# Fitting a nanobody to the helices of a hemerythrin domain

A lone cysteine sat on the helical face of the target, a hemerythrin HHE cation binding domain protein from Myxococcota. Sharing that face were acidic, basic and hydrophobic side chains, each a possible partner for a nanobody.

Target sequence: MDTIYDALKQDHRELEELMTKLVETEGDSEERAKLFEDFSELLEKHSHAEERAFYSKVLARPETRGKTAHGVKEHCEAAELLDELKETERSSPGWLHKMKKLREDVKHHIDEEENELFPKAKTVLSAEQAQQIGNSFKKEKRVEDAG

Starting nanobody: DVQLVESGGGLVQAGGSLRVSCAASGRLSKRYIMGWFRQAPGKEREFVAAISWGGGKTYYADSVKGRFTISRDSAKNTVYLQMNSLKPEDTAVYYCAAGHLQFAEYFSSEEFYVYWGQGTQVTVSS

A model of the two together, with the target as the first chain:
């Protein structure tokens, strides 16, 4: 099934679905709370596993270094905004505003990965390497604690 | 966004001590590893020391073990590098850097640090 590109894209679609549902919720509903918990967990596990399994391989390569370093900064910025959301009352207007901003940032990040980083990574990683990295990514997600 | 500003550099005699500081603006989280790197004239930038922000675990280059101590002050959002028994070979620009903790096994490789300060000069006279 699964190269690292396939595994990452699968998470990206799930993240996009969760974010879309989240910005359509109202107040501190049970729905918003559950969706936010699911989204937070997936985003954190995805980013952590992606950095350990995939970025670690392509950050050292000149062809992919720049886009990968940019992606790491975007992960850090998203993580900080996510922390702010955890500290903001979910019923406040500010919560929804921040969640919409996070959605924009994550969508931009996903688009850059899929349209710019992945094509470059394919020029420096073999199909076998991409499959091995995909296996490592899934393993890292299963063993990651929160955060 | 994290912005890093080093201070405390200067001229010191061999055998002396100096403490450099790195003040971070913005929010630091338990997910960051903070590092010190240095670059002597005509040489590549090299790893000196690192500390995980949340856990306080420390890492040192072999060339500075026993002489340098990295520490942090969470209240001041500041990382310190205490440099003792300084040698002329320690003369360099010292850079503070921050990276995501997921790269902790790569603590000595500068490419895994994504925020960098402008550097502070340390000169050790013979």
């Amino acid at each position: 099934m699964d190269t690292i590109y396939d595994a990452l894209k699968q998470d990206h679609r799930e993240l996009e679905e969760l974010m879309t549902k989240l910005v359509e919720t109202e107040g501190d509903s049970e729905e918003r709370a559950k969706l936010f918990e699911d989204f937070s967990e997936l985003l954190e596990k995805h980013s952590h596993a992606e950095e350990r399994a995939f970025y670690s391989k392509v950050l050292a390569r000149p062809e992919t270094r720049g886009k990968t370093a940019h992606g790491v900064k975007e992960h850090c910025e998203a993580a900080e905004l996510l922390d702010e959301l955890k500290e903001t009352e979910r019923s406040s207007p500010g919560w929804l505003h921040k969640m919409k901003k996070l959605r924009e940032d994550v969508k931009h990040h996903i688009d850059e990965e899929e349209n710019e980083l992945f094509p470059k990574a394919k020029t420096v990683l073999s199909a076998e390497q991409a499959q091995q990295i995909g296996n490592s990514f899934k393993k890292e997600k299963r063993v990651e604690d929160a955060g | 966004d994290v912005q890093l500003v080093e201070s405390g550099g200067g001229l010191v005699q061999a055998g002396g001590s100096l403490r450099v500081s790195c003040a971070a603006s913005g929010r630091l989280s338990k997910r960051y590893i903070m590092g010190w790197f240095r670059q002597a004239p005509g040489k590549e930038r090299e790893f000196v020391a690192a500390i995980s922000w949340g856990g306080g675990k420390t890492y040192y280059a072999d060339s500075v073990k026993g002489r340098f101590t990295i520490s942090r002050d969470s209240a001041k959002n500041t990382v310190y590098l205490q440099m003792n028994s300084l040698k002329p070979e320690d003369t360099a620009v010292y850079y503070c850097a921050a990276g995501h903790l997921q790269f902790a096994e790569y603590f000595s490789s500068e490419e895994f640090y994504v925020y960098w300060g402008q550097g502070t000069q340390v000169t050790v006279s013979s």

A script chose substitutions and applied them to the incumbent, the best design so far. Every structure and outcome here came from computer prediction, with nothing measured at the bench. Residues were numbered sequentially along each chain, not by an antibody scheme.

## Candidate 1: position 105

Changing glutamate 105 to aspartate in CDR3, the nanobody's third binding loop, lowered predicted affinity. Glu105 had formed a salt bridge with the target's Arg52. Aspartate kept the charge but may have been too short to reach, although the variant could not be placed reliably enough to tell.

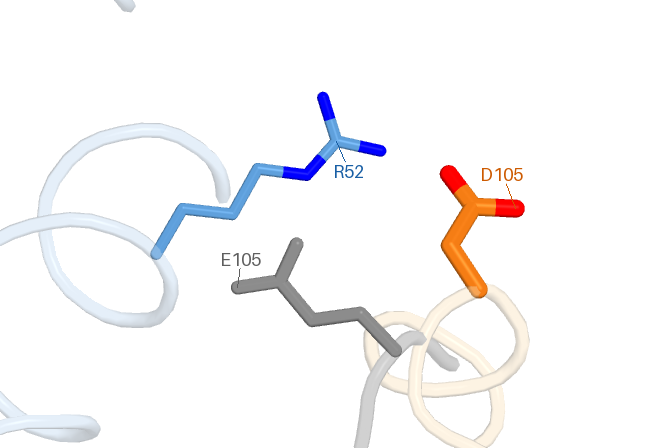
Glutamate 105 to aspartate beside target Arg52, with the old side chain in gray, the new in orange and the target in blue. Throughout, dashed lines are the polar contacts of just the one model drawn; only those that persist from model to model count as bonds in the text.

## Candidate 2: position 106

Tyrosine 106 to glutamine, also in CDR3, was predicted to be damaging. The ring had rested against the target's Ser56, and a flexible amide perhaps covered that surface less well. No dependable complex emerged to confirm this.

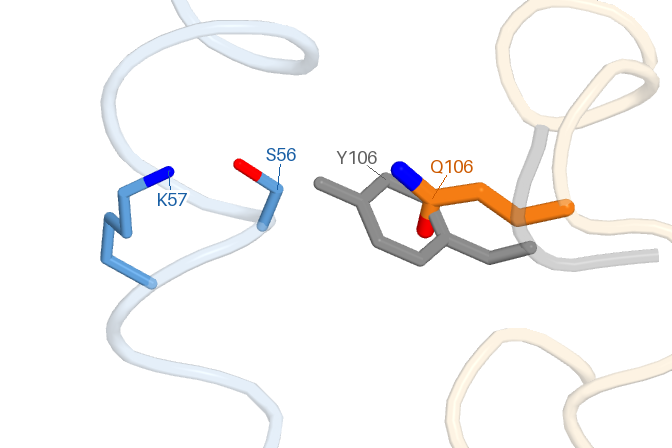
Tyrosine 106 to glutamine, near target Ser56 and Lys57.

## Candidate 3: position 52

Serine 52 to proline in CDR2 had a negative predicted effect and left the binding position uncertain. The serine had made no consistent contact with the target, so contacts did not explain the loss.

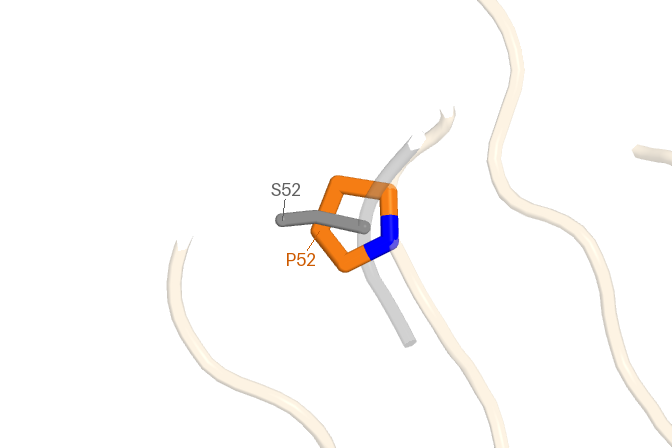
Serine 52 to proline, with no target residue near enough to draw.

## Candidate 4: positions 102 and 114

Glutamine 102 to tyrosine and valine 114 to methionine, both in CDR3, brought a predicted gain and made this the incumbent.

Gln102 had hydrogen-bonded to the target's His48 and lain against Glu51. With the nanobody repositioned, Tyr102 bonded to the backbone of target Glu51 and Ser56 and reached Val72. Position 114 left Val72, its longer side chain meeting target Lys73 and Cys76. Elsewhere, binder Glu111 gained a salt bridge to target Arg65, while binder His100 lost its hold on Glu51. Neither substitution could be credited alone.

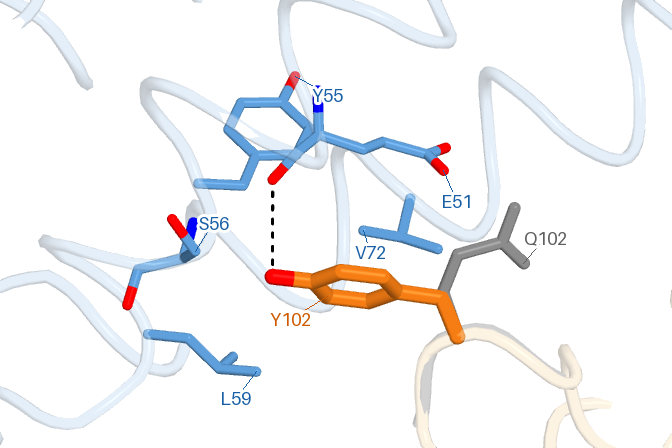
Glutamine 102 to tyrosine, among target Glu51, Tyr55, Ser56, Leu59 and Val72.

## Candidate 5: positions 111, 113 and 114

With glutamate 111 to tryptophan, tyrosine 113 to threonine and methionine 114 to isoleucine, all in CDR3, predicted affinity was far lower. Tryptophan could not preserve the salt bridge to target Arg65, and branched isoleucine may have fitted poorly against target Lys73 and Cys76. Tyr113 had lacked a regular partner. Without a credible modelled complex, the cause stayed unresolved.

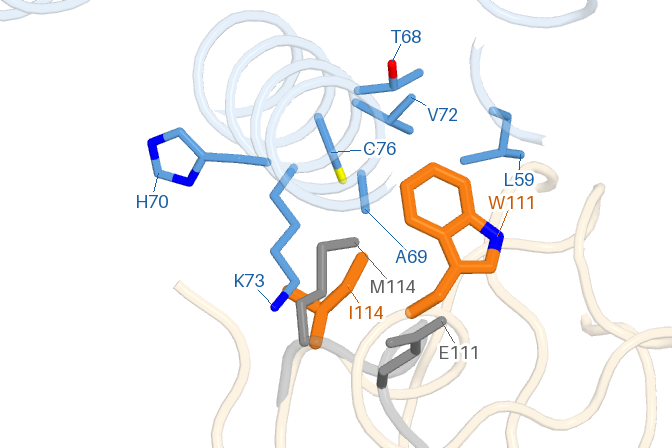
Methionine 114 to isoleucine and glutamate 111 to tryptophan, with target residues including Leu59, Val72, Lys73 and Cys76.

## Candidate 6: position 111

Glutamate 111 to histidine, on its own, gave a predicted loss. The nanobody's placement became doubtful, suggesting that this incumbent relied on its salt bridge to target Arg65, which a mostly neutral histidine could not supply.

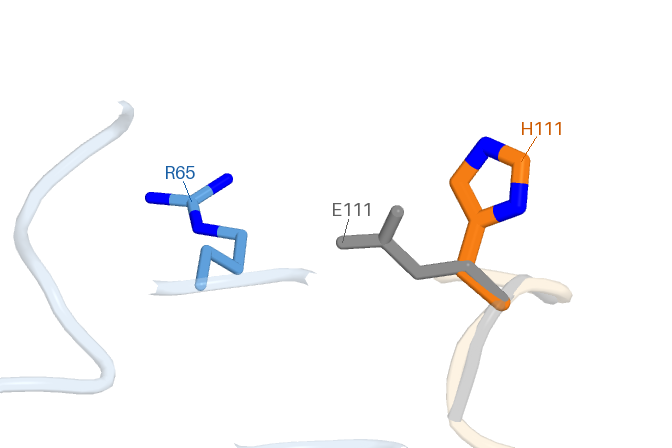
Glutamate 111 to histidine, beside target Arg65.

## Candidate 7: positions 32, 102 and 103

Tyrosine 32 to tryptophan in CDR1, with tyrosine 102 to tryptophan and phenylalanine 103 to tyrosine in CDR3, was predicted to be damaging.

Tyr32 had touched the target's Cys76 and hydrogen-bonded to its Glu80, Tyr102 had bonded to target backbone, and Phe103 had nestled against target Leu59, Ala69 and Val72. The substitutions plausibly removed hydroxyls from polar partners and added one at a greasy patch, but no reliable structure was available to check.

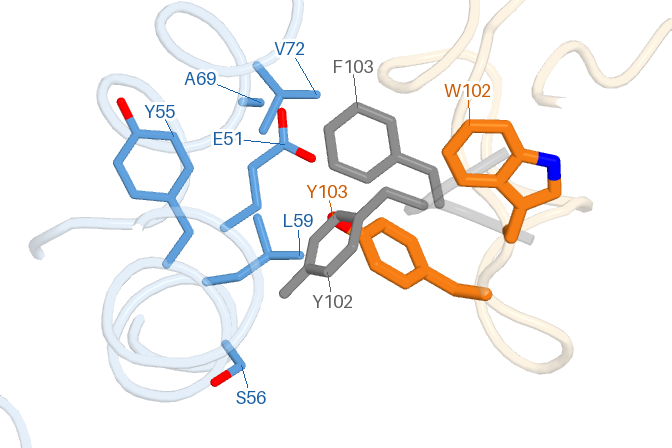
Tyrosine 102 to tryptophan and phenylalanine 103 to tyrosine, near target Glu51, Tyr55, Ser56, Leu59, Ala69 and Val72.

## Candidate 8: positions 102, 111 and 112

Tyrosine 102 to arginine, glutamate 111 to proline and phenylalanine 112 to leucine together lowered predicted affinity.

The nanobody moved, and Arg102 leaned on target His48 without tyrosine's hydrogen bonds. Pro111 touched target Leu59 instead of pairing with Arg65, while Leu112 kept Leu59 but gave up target Arg65 and Ala69. Binder Phe103 also slipped off Leu59 and Ala69. A restored bridge from binder Glu105 to target Arg52 apparently did not compensate.

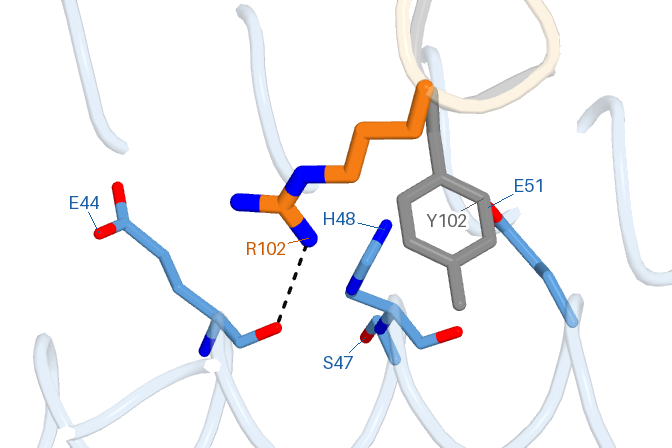
Tyrosine 102 to arginine, near target Glu44, Ser47, His48 and Glu51.

## Candidate 9: positions 100 and 111

Histidine 100 to serine with glutamate 111 to histidine, both in CDR3, was predicted to be advantageous, and both were carried forward.

His100 had lain against target Val72 and Cys76, whereas the small Ser100 hydrogen-bonded to target Glu51. In the shifted complex, binder Tyr102 exchanged its bonds to target backbone for one to His48, and binder His111 rested on Arg65 without a salt bridge. Since His111 alone had been a predicted loss in the same incumbent, the serine made the difference, perhaps by supplying another polar anchor.

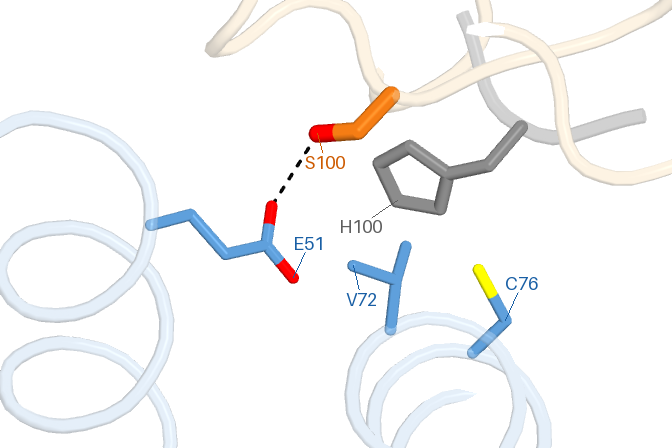
Histidine 100 to serine, with target Glu51, Val72 and Cys76.

## Candidate 10: positions 100 and 115

Serine 100 to alanine and tyrosine 115 to lysine, both in CDR3, produced a large predicted loss. Lacking a hydroxyl, Ala100 only grazed target Glu51 and Val72. Tyr115 had lain along target Lys73, but Lys115 found no lasting contact, possibly through charge repulsion. The nanobody also shifted, breaking its Tyr102 bond to target His48. Either substitution could have been responsible.

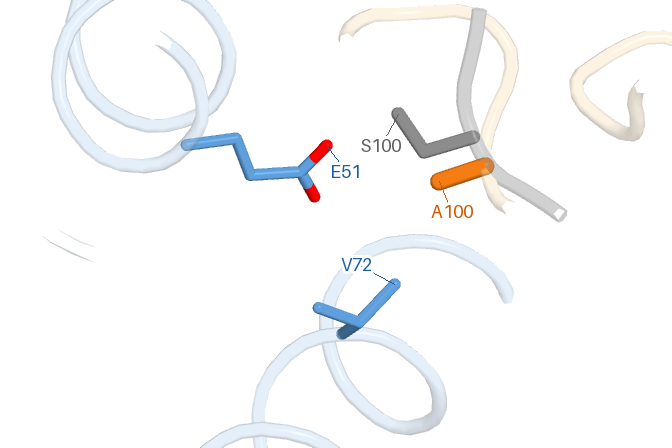
Serine 100 to alanine, beside target Glu51 and Val72.

## Candidate 11: positions 106 and 115

Tyrosine 106 to leucine with tyrosine 115 to glutamate was predicted to be tolerated, leaving the incumbent in place.

Leu106 scarcely reached target Ser56, but Glu115 stayed against target Lys73 and added a salt bridge to it. Binder Asp1 and Lys30 gained bridges to target Lys73 and Asp83 respectively, while binder His111 left Arg65. Better charge pairing may have offset poorer packing.

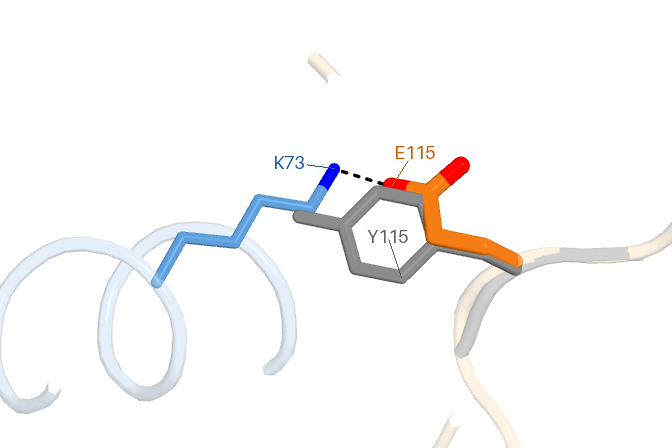
Tyrosine 115 to glutamate, beside target Lys73.

## Candidate 12: position 102

Tyrosine 102 to serine raised predicted affinity, giving a new incumbent. The ring had pressed against target His48, Glu51 and Arg52. Serine kept the hydrogen bond to His48, added one to Glu51 and bonded to Arg52 through its own backbone. Its small size probably let the loop settle closer to these polar residues.

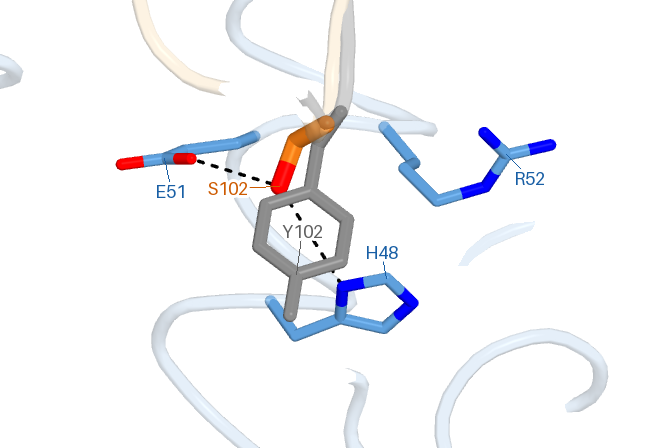
Tyrosine 102 to serine, among target His48, Glu51 and Arg52.

## Candidate 13: positions 57, 107 and 114

Lysine 57 to arginine in CDR2 came with phenylalanine 107 to tyrosine and methionine 114 to valine in CDR3. The predicted effect was positive, and all were kept.

Binder positions 57 and 107 had no persistent target contact before or after. Val114, a return to the starting residue, lost methionine's reach to target Leu59 but stayed against Ala69, Val72 and Lys73, and its backbone now hydrogen-bonded to Lys73. That bond may have helped, though the substitutions were not tested separately.

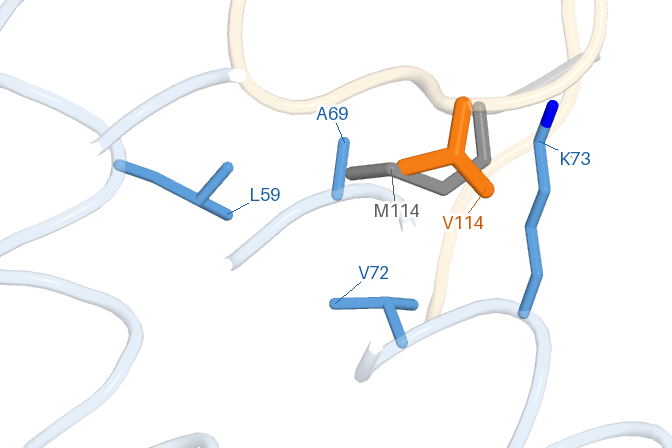
Methionine 114 to valine, with target Leu59, Ala69, Val72 and Lys73.

## Candidate 14: positions 103 and 106

After phenylalanine 103 to isoleucine and tyrosine 106 to glycine, predicted affinity was lower. Phe103 had spanned the target's Glu51, Tyr55, Ser56, Leu59 and Val72, while isoleucine reached only Glu51 and Ser56. Gly106 had no side chain to lay on Ser56. Uncovering the hydrophobic patch was a likely cost, although both rings went at once.

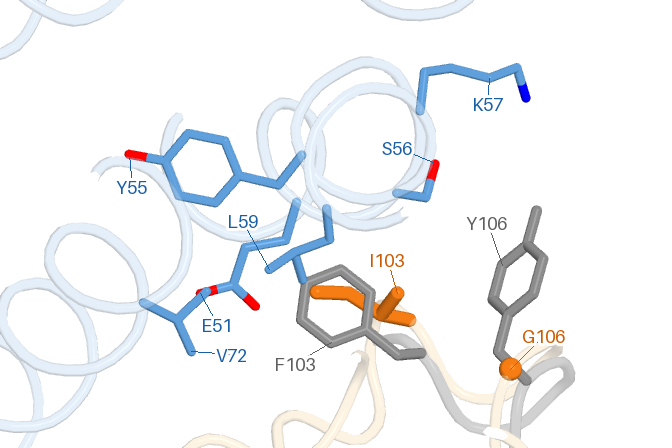
Phenylalanine 103 to isoleucine and tyrosine 106 to glycine, with target residues including Glu51, Tyr55, Ser56, Leu59 and Val72.

## Candidate 15: positions 31 and 115

Arginine 31 to lysine in CDR1, with tyrosine 115 to glycine, had a strongly negative predicted effect. Arg31 had lain on target Ala79 and formed a salt bridge with Asp83. Lysine, despite the same charge, merely brushed target Cys76 and Ala79. Gly115 lost contact with target Lys73 and may also have loosened the loop. Each substitution's share of the loss was unknown.

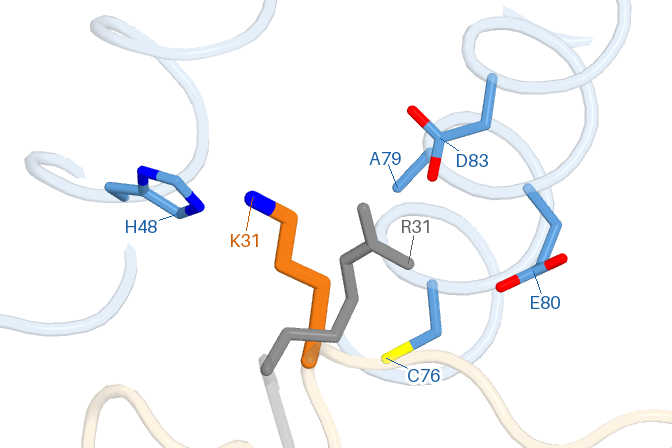
Arginine 31 to lysine, near target His48, Cys76, Ala79, Glu80 and Asp83.

## Candidate 16: positions 52 and 109

Serine 52 to proline in CDR2 and serine 109 to asparagine in CDR3 left predicted affinity essentially unchanged, so the incumbent stayed. Neither position engaged the target consistently, though binder Val114 lost its backbone bond to target Lys73. The proline's earlier predicted cost therefore seemed to depend on the surrounding sequence.

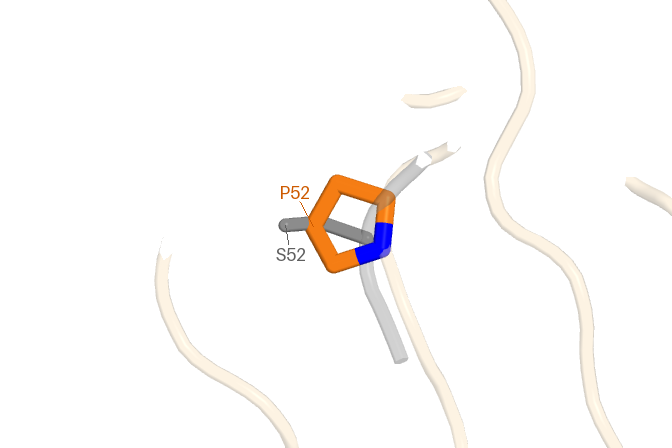
Serine 52 to proline, with no target residue within drawing distance.

## What the predictions favored

Candidate 13 was the best design overall, with a confidently modelled interface and far higher predicted affinity than the start. It differed from the start by carrying Arg57, Ser100, Ser102, Tyr107 and His111.

Final sequence: DVQLVESGGGLVQAGGSLRVSCAASGRLSKRYIMGWFRQAPGKEREFVAAISWGGGRTYYADSVKGRFTISRDSAKNTVYLQMNSLKPEDTAVYYCAAGSLSFAEYYSSEHFYVYWGQGTQVTVSS

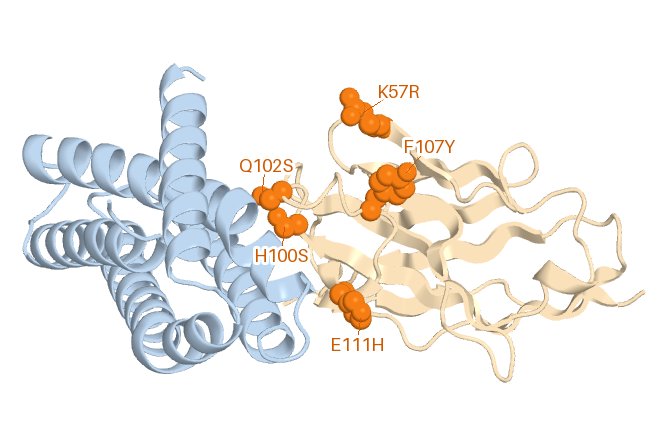
The final complex, with the target in pale blue, the nanobody in pale orange and side chains that differ from the start as orange spheres.

The predictions favored an interface carried mainly by CDR3. Small hydroxyl side chains at binder positions 100 and 102 suited the polar cluster of target His48, Glu51 and Arg52, with binder Glu105 reaching Arg52. Binder Phe103, Phe112 and Val114 covered the hydrophobic patch around target Leu59 and Val72, and binder Tyr106 covered Ser56. Position 115 appeared to need a partner for target Lys73, either tyrosine or glutamate. In CDR1, Arg31 paired with target Asp83, and Tyr32 met target Cys76 and Glu80.

The predictions argued against shortening the acid at binder position 105, or removing the one at 111 without Ser100 in place. On the weaker evidence of combined substitutions, they also disfavored losing the hydroxyl at 100, tryptophan or arginine at 102, lysine or glycine at 115, and replacing Arg31, Tyr32 or Phe103.